Substitutions in an antibody Fv against ferrous iron transport protein A

The target was ferrous iron transport protein A from Candidatus Methanomassiliicoccus intestinalis. Its site spanned loops, helices and strands, with hydrophobic and acidic residues near the N terminus and several basic side chains further along.

Target sequence: MGDTMLLSMAESGENVEIKRISGKDETRRHLAGMGFIEGQRVTVISELAGGLILEIRGARIAIDRGMANRIVCE

Starting Fv: VH: QVQLQESGPGLVKPSETLSLTCAVSGYSMNPDDFWGWIRQPPGKGLEWIGSIFGLRRTKYNPSLKSRVTISVDTSKNQFSLKLSSVTAADTAVYYCAGGSLDDKTFLNWGQGTLVTVSS VL: QSVLTQPPSVSAAPGQKVTISCSGSSSNIGNNPVSWYQQLPGTAPKRLIYDDDERLSGIPDRFSGSKSGTSATLGITGLQTGDEADYYCGTLDDNKETVFGGGTKLEIK

In silico complex, binder last:
């Protein structure tokens, strides 16, 4: 509550809400196409070397830490 | 206009703790930003010390991590650095700085304050 | 020493062009936006470029940034004596640590 962060800072088991995506239009559109849009909730399932396994809209996806650094959440 | 100003003792004895405060004016610190400390030994390059993201989450330079604490006092609109067990190698100009989580790199910098570690 | 590699110095005559390189890895420059800073003698660093190629408001368009792979470049055209400074590249890496280049001293002949 009141703790804004980059998605890459969230721990396994955390459920966070997307506030916004940073970066160039291409990157923002790519992440939005994967479901990372304002208001969407995401759960961090596990951390792997170099990335995160997430649950978003009922699906599990992997993203690298660079992409997770572009996602501002709370 | 956001302004940052470092304050603290300019002379610290070896083995003691270096303690600095950064006062932020013209802007209220909030969770969408990050704040940090960078130092520059005389005649040398910039060395990141650490940052605090969203007013709570810290990351520190691994080479300094065991000696560094960064904290925030939102009621005073300030953040601080404590660096313990200093040696002459910690003599440097110390900058405080801030930026947006969107940009992820520092935008606003203080003018810097020289801290000398001397017996 | 520094995680990002820059040439120690570059020099050019007034009115000329110079480029300053910054080399890193996929975990920093490759995956993350790059910024460039100018440090005039005796002053704090000033951010010129962010997000690889975006100029801050008030920065002349003779300063430009670009990135290819794990390398970033700062370009300065129409060099003026007031451009004599140290220039640093920087990024927030995949591990949320800020990394800087070692700095490049620009000398104007």
């Amino acid at each position: 509550m009141g703790d804004t962060m980059l998605l890459s800072m969230a721990e396994s088991g955390e459920n966070v809400e997307i506030k916004r995506i940073s970066g160039k239009d291409e990157t923002r559109r790519h992440l939005a196409g994967m479901g990372f849009i304002e208001g969407q909730r995401v759960t961090v399932i596990s951390e792997l070397a170099g990335g995160l396994i997430l649950e978003i809209r009922g699906a599990r996806i992997a993203i690298d830490r660079g992409m997770a650094n572009r996602i501002v959440c709370e | 206009q956001v302004q940052l100003q470092e304050s603290g003792p300019g002379l610290v004895k070896p083995s003691e703790t270096l303690s600095l405060t950064c006062a932020v004016s013209g802007y209220s610190m909030n969770p969408d930003d990050f704040w940090g400390w960078i130092r520059q030994p005389p005649g040398k390059g910039l060395e990141w010390i650490g940052s605090i993201f969203g007013l709570r989450r810290t990351k520190y330079n691994p080479s300094l991590k065991s000696r560094v604490t960064i904290s925030v006092d939102t009621s005073k609109n300030q953040f601080s650095l404590k660096l313990s067990s200093v040696t002459a190698a910690d003599t440097a100009v110390y900058y405080c700085a801030g930026g947006s989580l969107d940009d992820k790199t520092f935008l606003n910098w203080g003018q810097g304050t020289l801290v000398t570690v001397s017996s | 020493q520094s995680v990002l590699t820059q040439p120690p110095s570059v020099s050019a005559a007034p009115g000329q062009k110079v480029t300053i390189s910054c080399s890193g890895s996929s975990s920093n420059i490759g995956n993350n936006p790059v910024s460039w800073y100018q440090q005039l003698p005796g002053t704090a660093p000033k951010r010129l470029i962010y997000d690889d190629d975006e100029r801050l408001s008030g920065i002349p368009d003779r300063f430009s940034g670009s990135k290819s792979g794990t390398s970033a470049t700062l370009g300065i055209t129409g060099l003026q004596t007031g451009d004599e400074a140290d220039y640093y590249c920087g990024t927030l890496d995949d591990n949320k640590e800020t990394v800087f280049g070692g700095g490049t001293k620009l000398e104007i002949k």

Antibody residues are marked HC (heavy chain) or LC (light chain) and numbered sequentially along each chain; unmarked residues belong to the target. Every structure and effect on binding came from computation, not experiment. Each round built on the best design so far, called the reference.

1. LC Lys96Phe replaced a CDR-L3 lysine that touched Ser8 and Met9, hydrogen-bonded to the Ser8 backbone and lay near Arg65. The substitution pushed predicted binding upward and was kept. The ring rested against Leu6, Ser8 and Met9. Covering this largely hydrophobic patch and removing a positive charge near Arg65 probably outweighed the lost hydrogen bond.

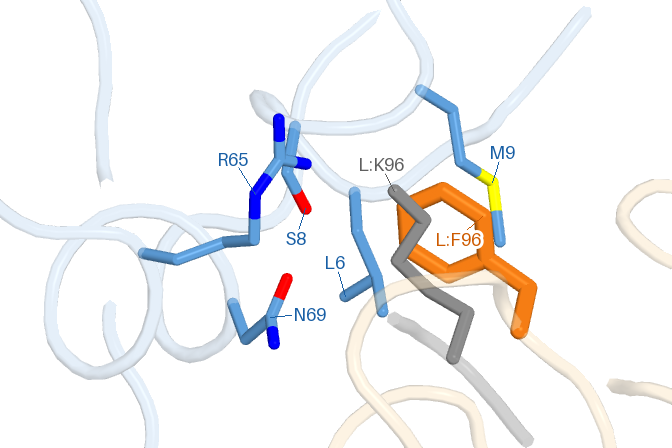
LC Lys96Phe, with the old side chain gray, the new one orange, and target Leu6, Ser8, Met9 and Arg65 blue. Here and below, any dashes link polar atoms that lie close in one sampled model; the text goes by what most predictions agree on, which may be fewer bonds.

2. HC Arg56Val/Lys59Tyr changed CDR-H2, where the arginine formed a salt bridge with Asp3 and the lysine had no lasting contact. Modelled binding got better, and both were carried forward. The valine still lay against Asp3, while the tyrosine grazed Met9. These contacts did not readily explain the gain, and neither substitution could be credited alone.

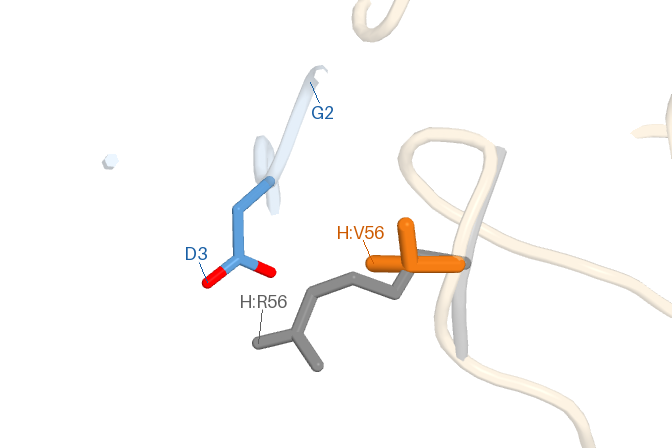
HC Arg56Val with target Gly2 and Asp3.

3. HC Arg57Leu/LC Asp53Arg replaced a CDR-H2 arginine that bridged to Asp3 and Glu14 and a CDR-L2 aspartate paired with Lys24. Compared with the reference, the pair was predicted to reduce affinity sharply. The leucine touched Met5 and Met9, and the new arginine found no stable partner. LC Asp51 and LC Glu54 also lost their salt bridges, suggesting that the charge reversal disturbed the whole acidic cluster.

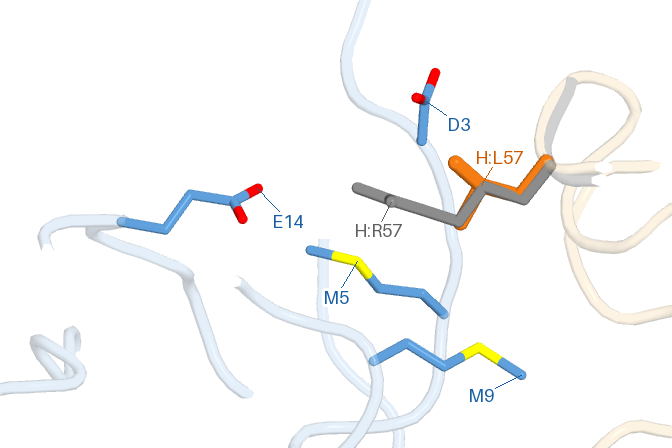
HC Arg57Leu with target Asp3, Met5, Met9 and Glu14.

4. HC Leu101Ala shortened a CDR-H3 side chain nestled against Thr4, Met5 and Val72. Binding dropped, per the model. Alanine only brushed Thr4 and Leu6. It was probably too small to fill this space, a loss that new hydrogen bonds from HC Pro31 and HC Asp32 to Thr4 did not offset.

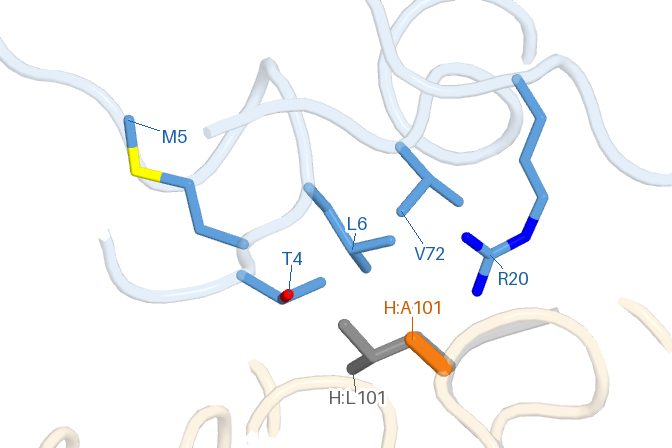
HC Leu101Ala with target Thr4, Met5, Leu6 and Val72.

5. HC Lys104Pro removed a CDR-H3 lysine that touched Leu6 and Asn69, hydrogen-bonded to the Asn69 backbone and sat near Arg70. Predicted binding basically went nowhere, so the reference stood. Proline made no persistent contact, but HC Asp102 gained a backbone hydrogen bond to Ser22. That bond and reduced charge repulsion may have balanced the losses.

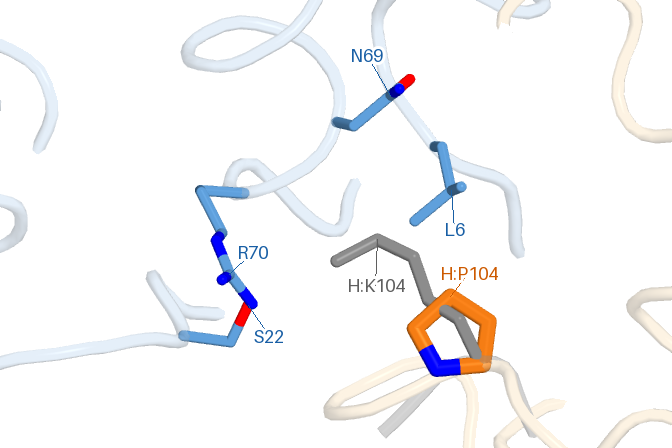
HC Lys104Pro with target Leu6, Ser22, Asn69 and Arg70.

6. HC Asp32Gly/LC Phe96Leu altered the CDR-H1 aspartate paired with Lys19 and Arg20, along with the ring on Leu6, Ser8 and Met9. Computed binding got worse. Glycine barely reached Thr4, and leucine retained only Met9. The missing salt bridges, the smaller hydrophobic footprint or both could have been responsible.

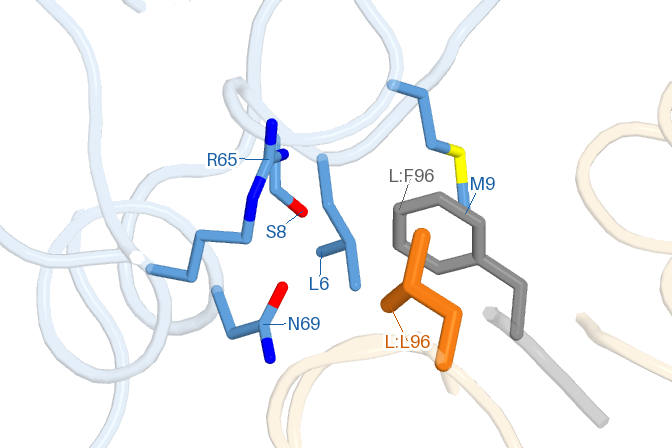
LC Phe96Leu with target Leu6, Ser8 and Met9.

7. LC Phe96Met exchanged the same ring on Leu6, Ser8 and Met9 for a flexible side chain. It was predicted to reduce affinity relative to the reference. Methionine reached Leu6, Met9 and Asn69 but not Ser8. Hydrophobicity alone seemed insufficient, perhaps because a flat, rigid ring fitted this surface better.

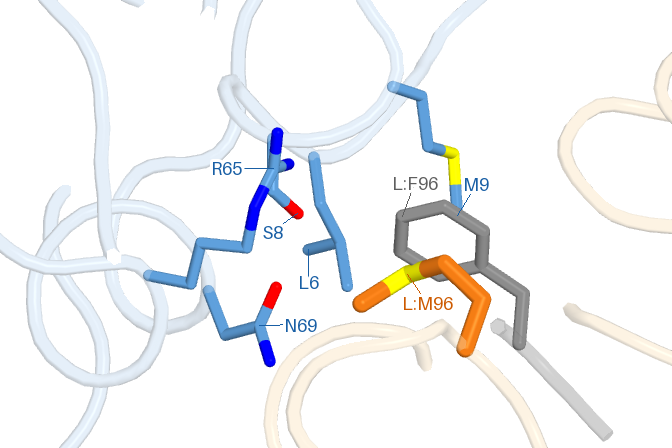
LC Phe96Met with target Leu6, Ser8, Met9 and Asn69.

8. HC Pro31Ile/Lys104Arg changed a CDR-H1 proline resting on Gly2 and the lysine against Leu6 and Asn69. In the model, binding fell. Isoleucine touched Gly2 and Thr4, while arginine reproduced the lysine's contacts, including its closeness to the positive Arg70. The contacts left the decline unexplained, though proline may have helped shape its loop.

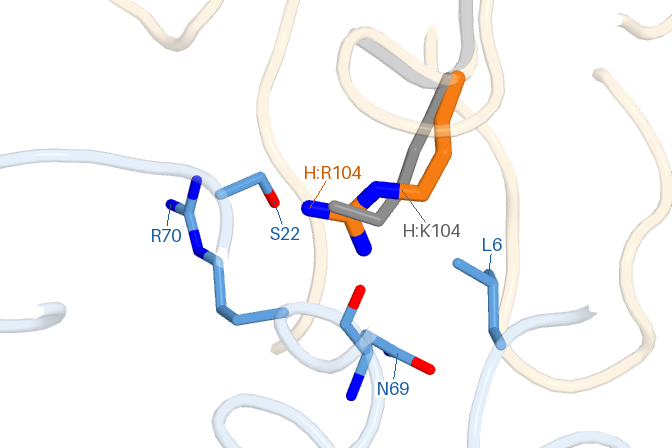
HC Lys104Arg with target Leu6, Asn69 and Arg70.

9. HC Arg57Met replaced the arginine that lay on Met5 and paired with Asp3 and Glu14. This pushed predicted binding downward. Methionine touched Met5 and Met9 but could form no salt bridge, and HC Val56 lost contact with Asp3. As with leucine in round 3, nonpolar contact apparently could not replace charge pairing.

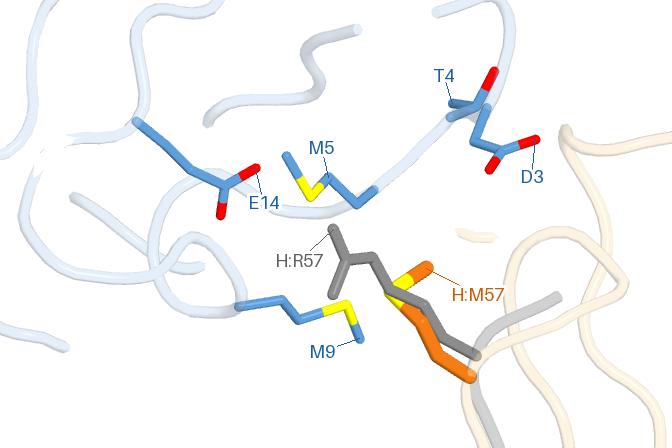
HC Arg57Met with target Asp3, Met5, Met9 and Glu14.

10. LC Glu97Ala trimmed a CDR-L3 glutamate that had no consistent contact with the target. Modelled binding got better, and this design became the reference. Alanine made no contact either, although HC Lys104 gained a hydrogen bond to Ser22. The benefit was presumably indirect, through loop conformation or overall charge.

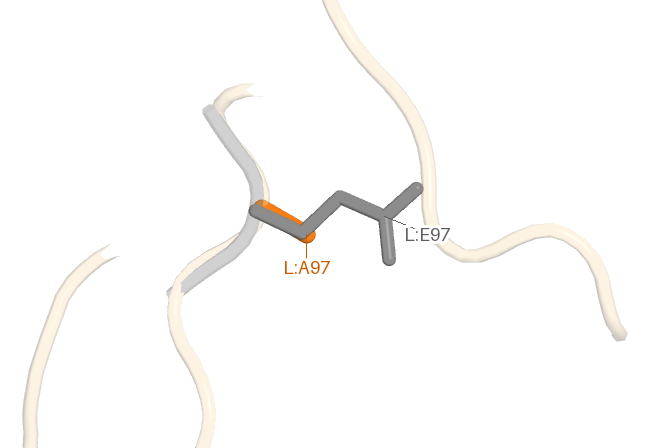
LC Glu97Ala, with no target residue near enough to be drawn.

11. LC Asn32Ala removed a CDR-L1 amide that hydrogen-bonded to Asn69. The substitution was predicted to leave affinity about the same and was not adopted. Alanine only skimmed Asn69, suggesting that the hydrogen bond contributed little overall, as is common when water can serve equally well as a partner.

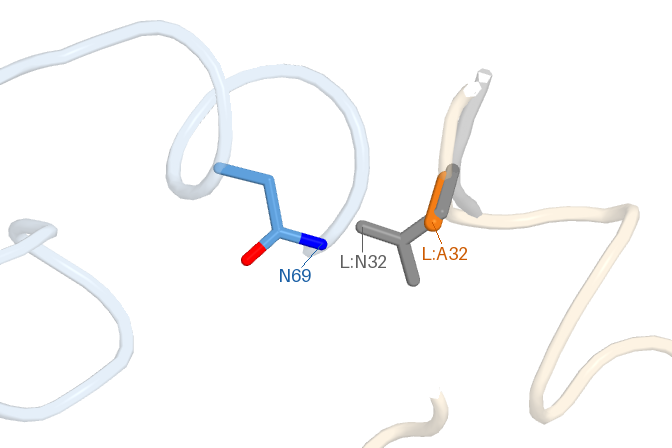
LC Asn32Ala with target Asn69.

12. HC Phe53Val/LC Asn31Tyr replaced a CDR-H2 ring on Met9 and a CDR-L1 asparagine that touched Arg65 and made a backbone hydrogen bond to Asn69. Binding dropped, according to the model. Valine stayed on Met9, while tyrosine spread over Gly50, Asp64, Arg65 and Gly66 without the Asn69 bond. Losing that bond or covering less of Met9 may have cost more than the wider contact returned.

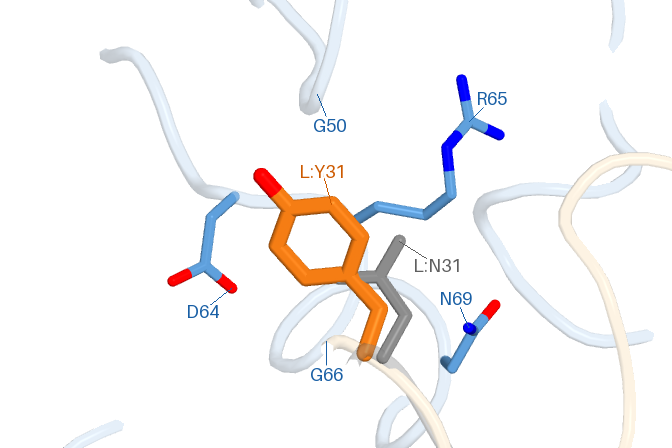
LC Asn31Tyr with target Gly50, Asp64, Arg65, Gly66 and Asn69.

13. HC Phe53Ile/LC Glu54Gln changed the same ring on Met9 and a CDR-L2 glutamate paired with Lys24. The pair pushed computed binding steeply downward. Isoleucine still met Met9, but glutamine hardly reached Lys24, and HC Lys104 lost its bond to Ser22. The broken salt bridge was a plausible cause, though its effect could not be separated from loss of the ring.

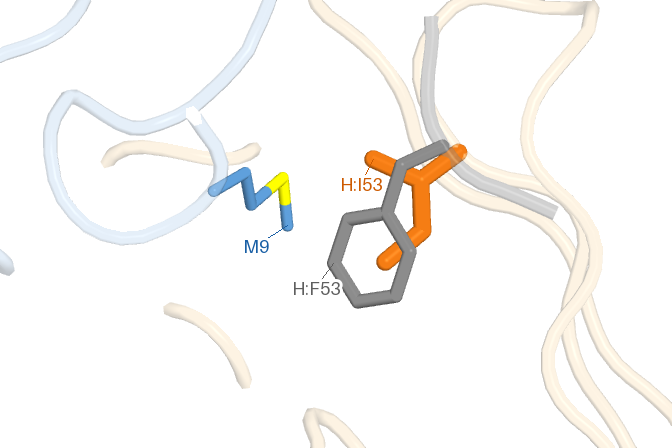
HC Phe53Ile with target Met9.

14. LC Phe96Lys put the starting lysine back in place of the ring on Leu6, Ser8 and Met9. Predicted binding got much worse. Lysine regained its hydrogen bond to the Ser8 backbone but gave up Leu6, and LC Asn31 lost its bond to Asn69. This supported the inference that the patch preferred an aromatic side chain.

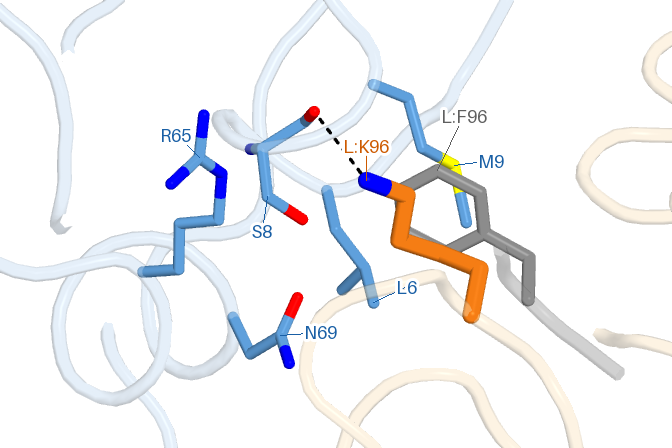
LC Phe96Lys with target Leu6, Ser8, Met9 and Arg65.

15. HC Pro31Leu/Tyr59Trp enlarged the proline on Gly2 and the tyrosine at the edge of Met9. Against the reference, the pair was predicted to reduce affinity. Leucine only grazed Gly2, Asp3 and Thr4, tryptophan gained no firmer hold on Met9, and the LC Asn31 bond to Asn69 disappeared. Loss of proline's rigidity may again have mattered, but was never tested alone.

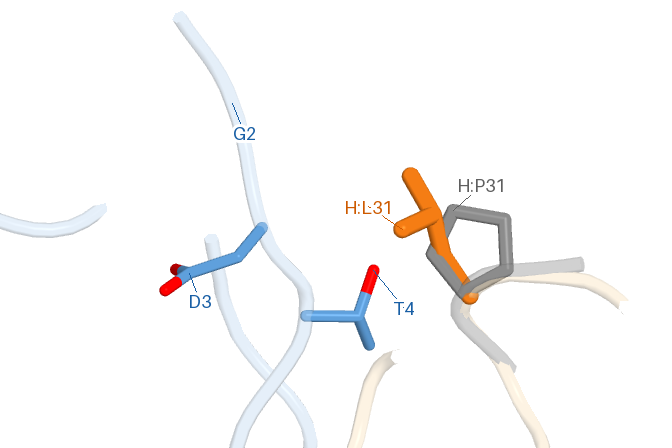
HC Pro31Leu with target Gly2, Asp3 and Thr4.

16. HC Leu101Ile/LC Pro33Gly changed the leucine against Thr4, Met5, Leu6 and Val72 and a CDR-L1 proline that brushed Arg70. Binding rose, per the model, and both were kept. Each new residue had the same partners as before. Elsewhere, HC Asp32 gained a hydrogen bond to Thr4 and HC Arg57 added contact with Asp3 and a salt bridge to Glu14, while HC Lys104 lost some contacts. A subtle reseating of the interface, from either substitution, may have been responsible.

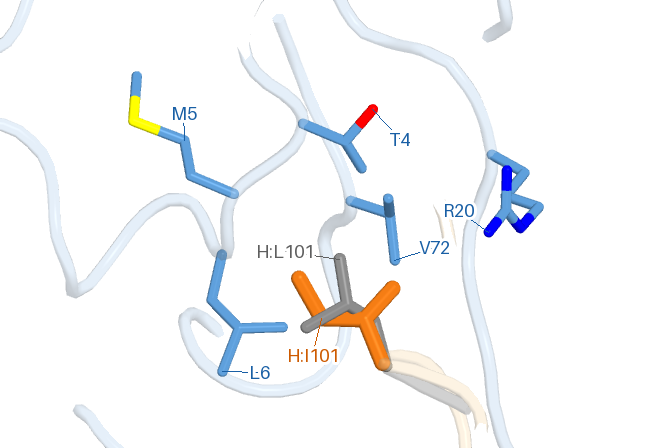
HC Leu101Ile with target Thr4, Met5, Leu6 and Val72.

17. LC Leu92Tyr replaced a CDR-L3 leucine that lightly touched Leu6. It pushed predicted binding downward. Tyrosine settled against Asn69, while LC Asn31 lost its backbone hydrogen bond and LC Asn32 its packing there. The larger ring probably crowded these residues away from their partner.

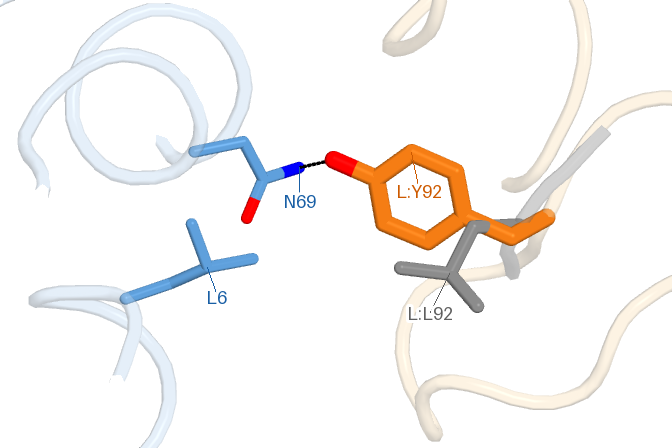
LC Leu92Tyr with target Leu6 and Asn69.

18. LC Asn31Thr changed the asparagine that now touched Gly66 and made a backbone hydrogen bond to Asn69. Modelled binding stayed about where it was, and the reference was retained. Threonine leaned on Arg65 instead. New contacts from HC Pro31 to Gly2 and HC Lys104 to Asn69 may have offset the looser hold of CDR-L1 on Asn69.

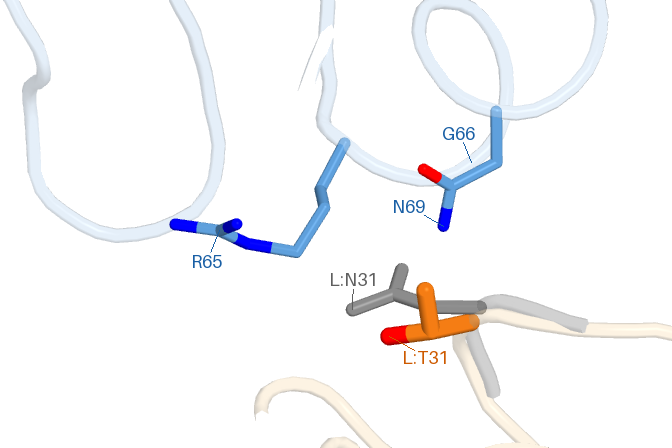
LC Asn31Thr with target Arg65, Gly66 and Asn69.

The best design came from round 16 and carried HC Arg56Val/Lys59Tyr/Leu101Ile and LC Pro33Gly/Lys96Phe/Glu97Ala. It was predicted to bind far better than the starting Fv, and its interface was modelled with confidence.

Final Fv: VH: QVQLQESGPGLVKPSETLSLTCAVSGYSMNPDDFWGWIRQPPGKGLEWIGSIFGLVRTYYNPSLKSRVTISVDTSKNQFSLKLSSVTAADTAVYYCAGGSIDDKTFLNWGQGTLVTVSS VL: QSVLTQPPSVSAAPGQKVTISCSGSSSNIGNNGVSWYQQLPGTAPKRLIYDDDERLSGIPDRFSGSKSGTSATLGITGLQTGDEADYYCGTLDDNFATVFGGGTKLEIK

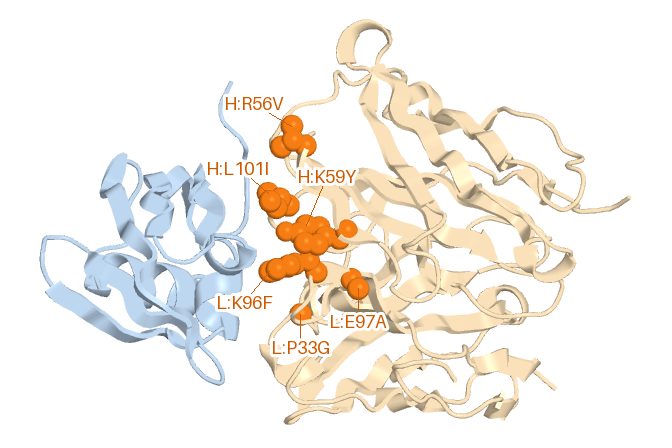
The final complex, with the target pale blue, the antibody pale orange and side chains that differ from the start as orange spheres.

For this target, the predictions favored well-fitted hydrophobic contacts supported by salt bridges. At LC 96, facing Ser8 and Met9, they preferred phenylalanine to methionine or lysine. At HC 101, against Thr4, Met5, Leu6 and Val72, they favored a large branched side chain such as leucine or isoleucine. The best designs kept HC Arg57 for Asp3 and Glu14, HC Asp32 and HC Asp102 for Arg20, and LC Asp51, LC Asp53 and LC Glu54 around Lys24. Evidence for those acids, and for keeping HC Phe53 and HC Pro31, came only from contacts and paired substitutions.

Alanine was preferred to glutamate at LC 97 despite making no contact, while HC 104, LC 31 and LC 32 each tolerated a smaller residue. The predictions argued against trading salt bridges for nonpolar contact, shrinking the main hydrophobic side chains, or crowding Asn69 with a ring at LC 92.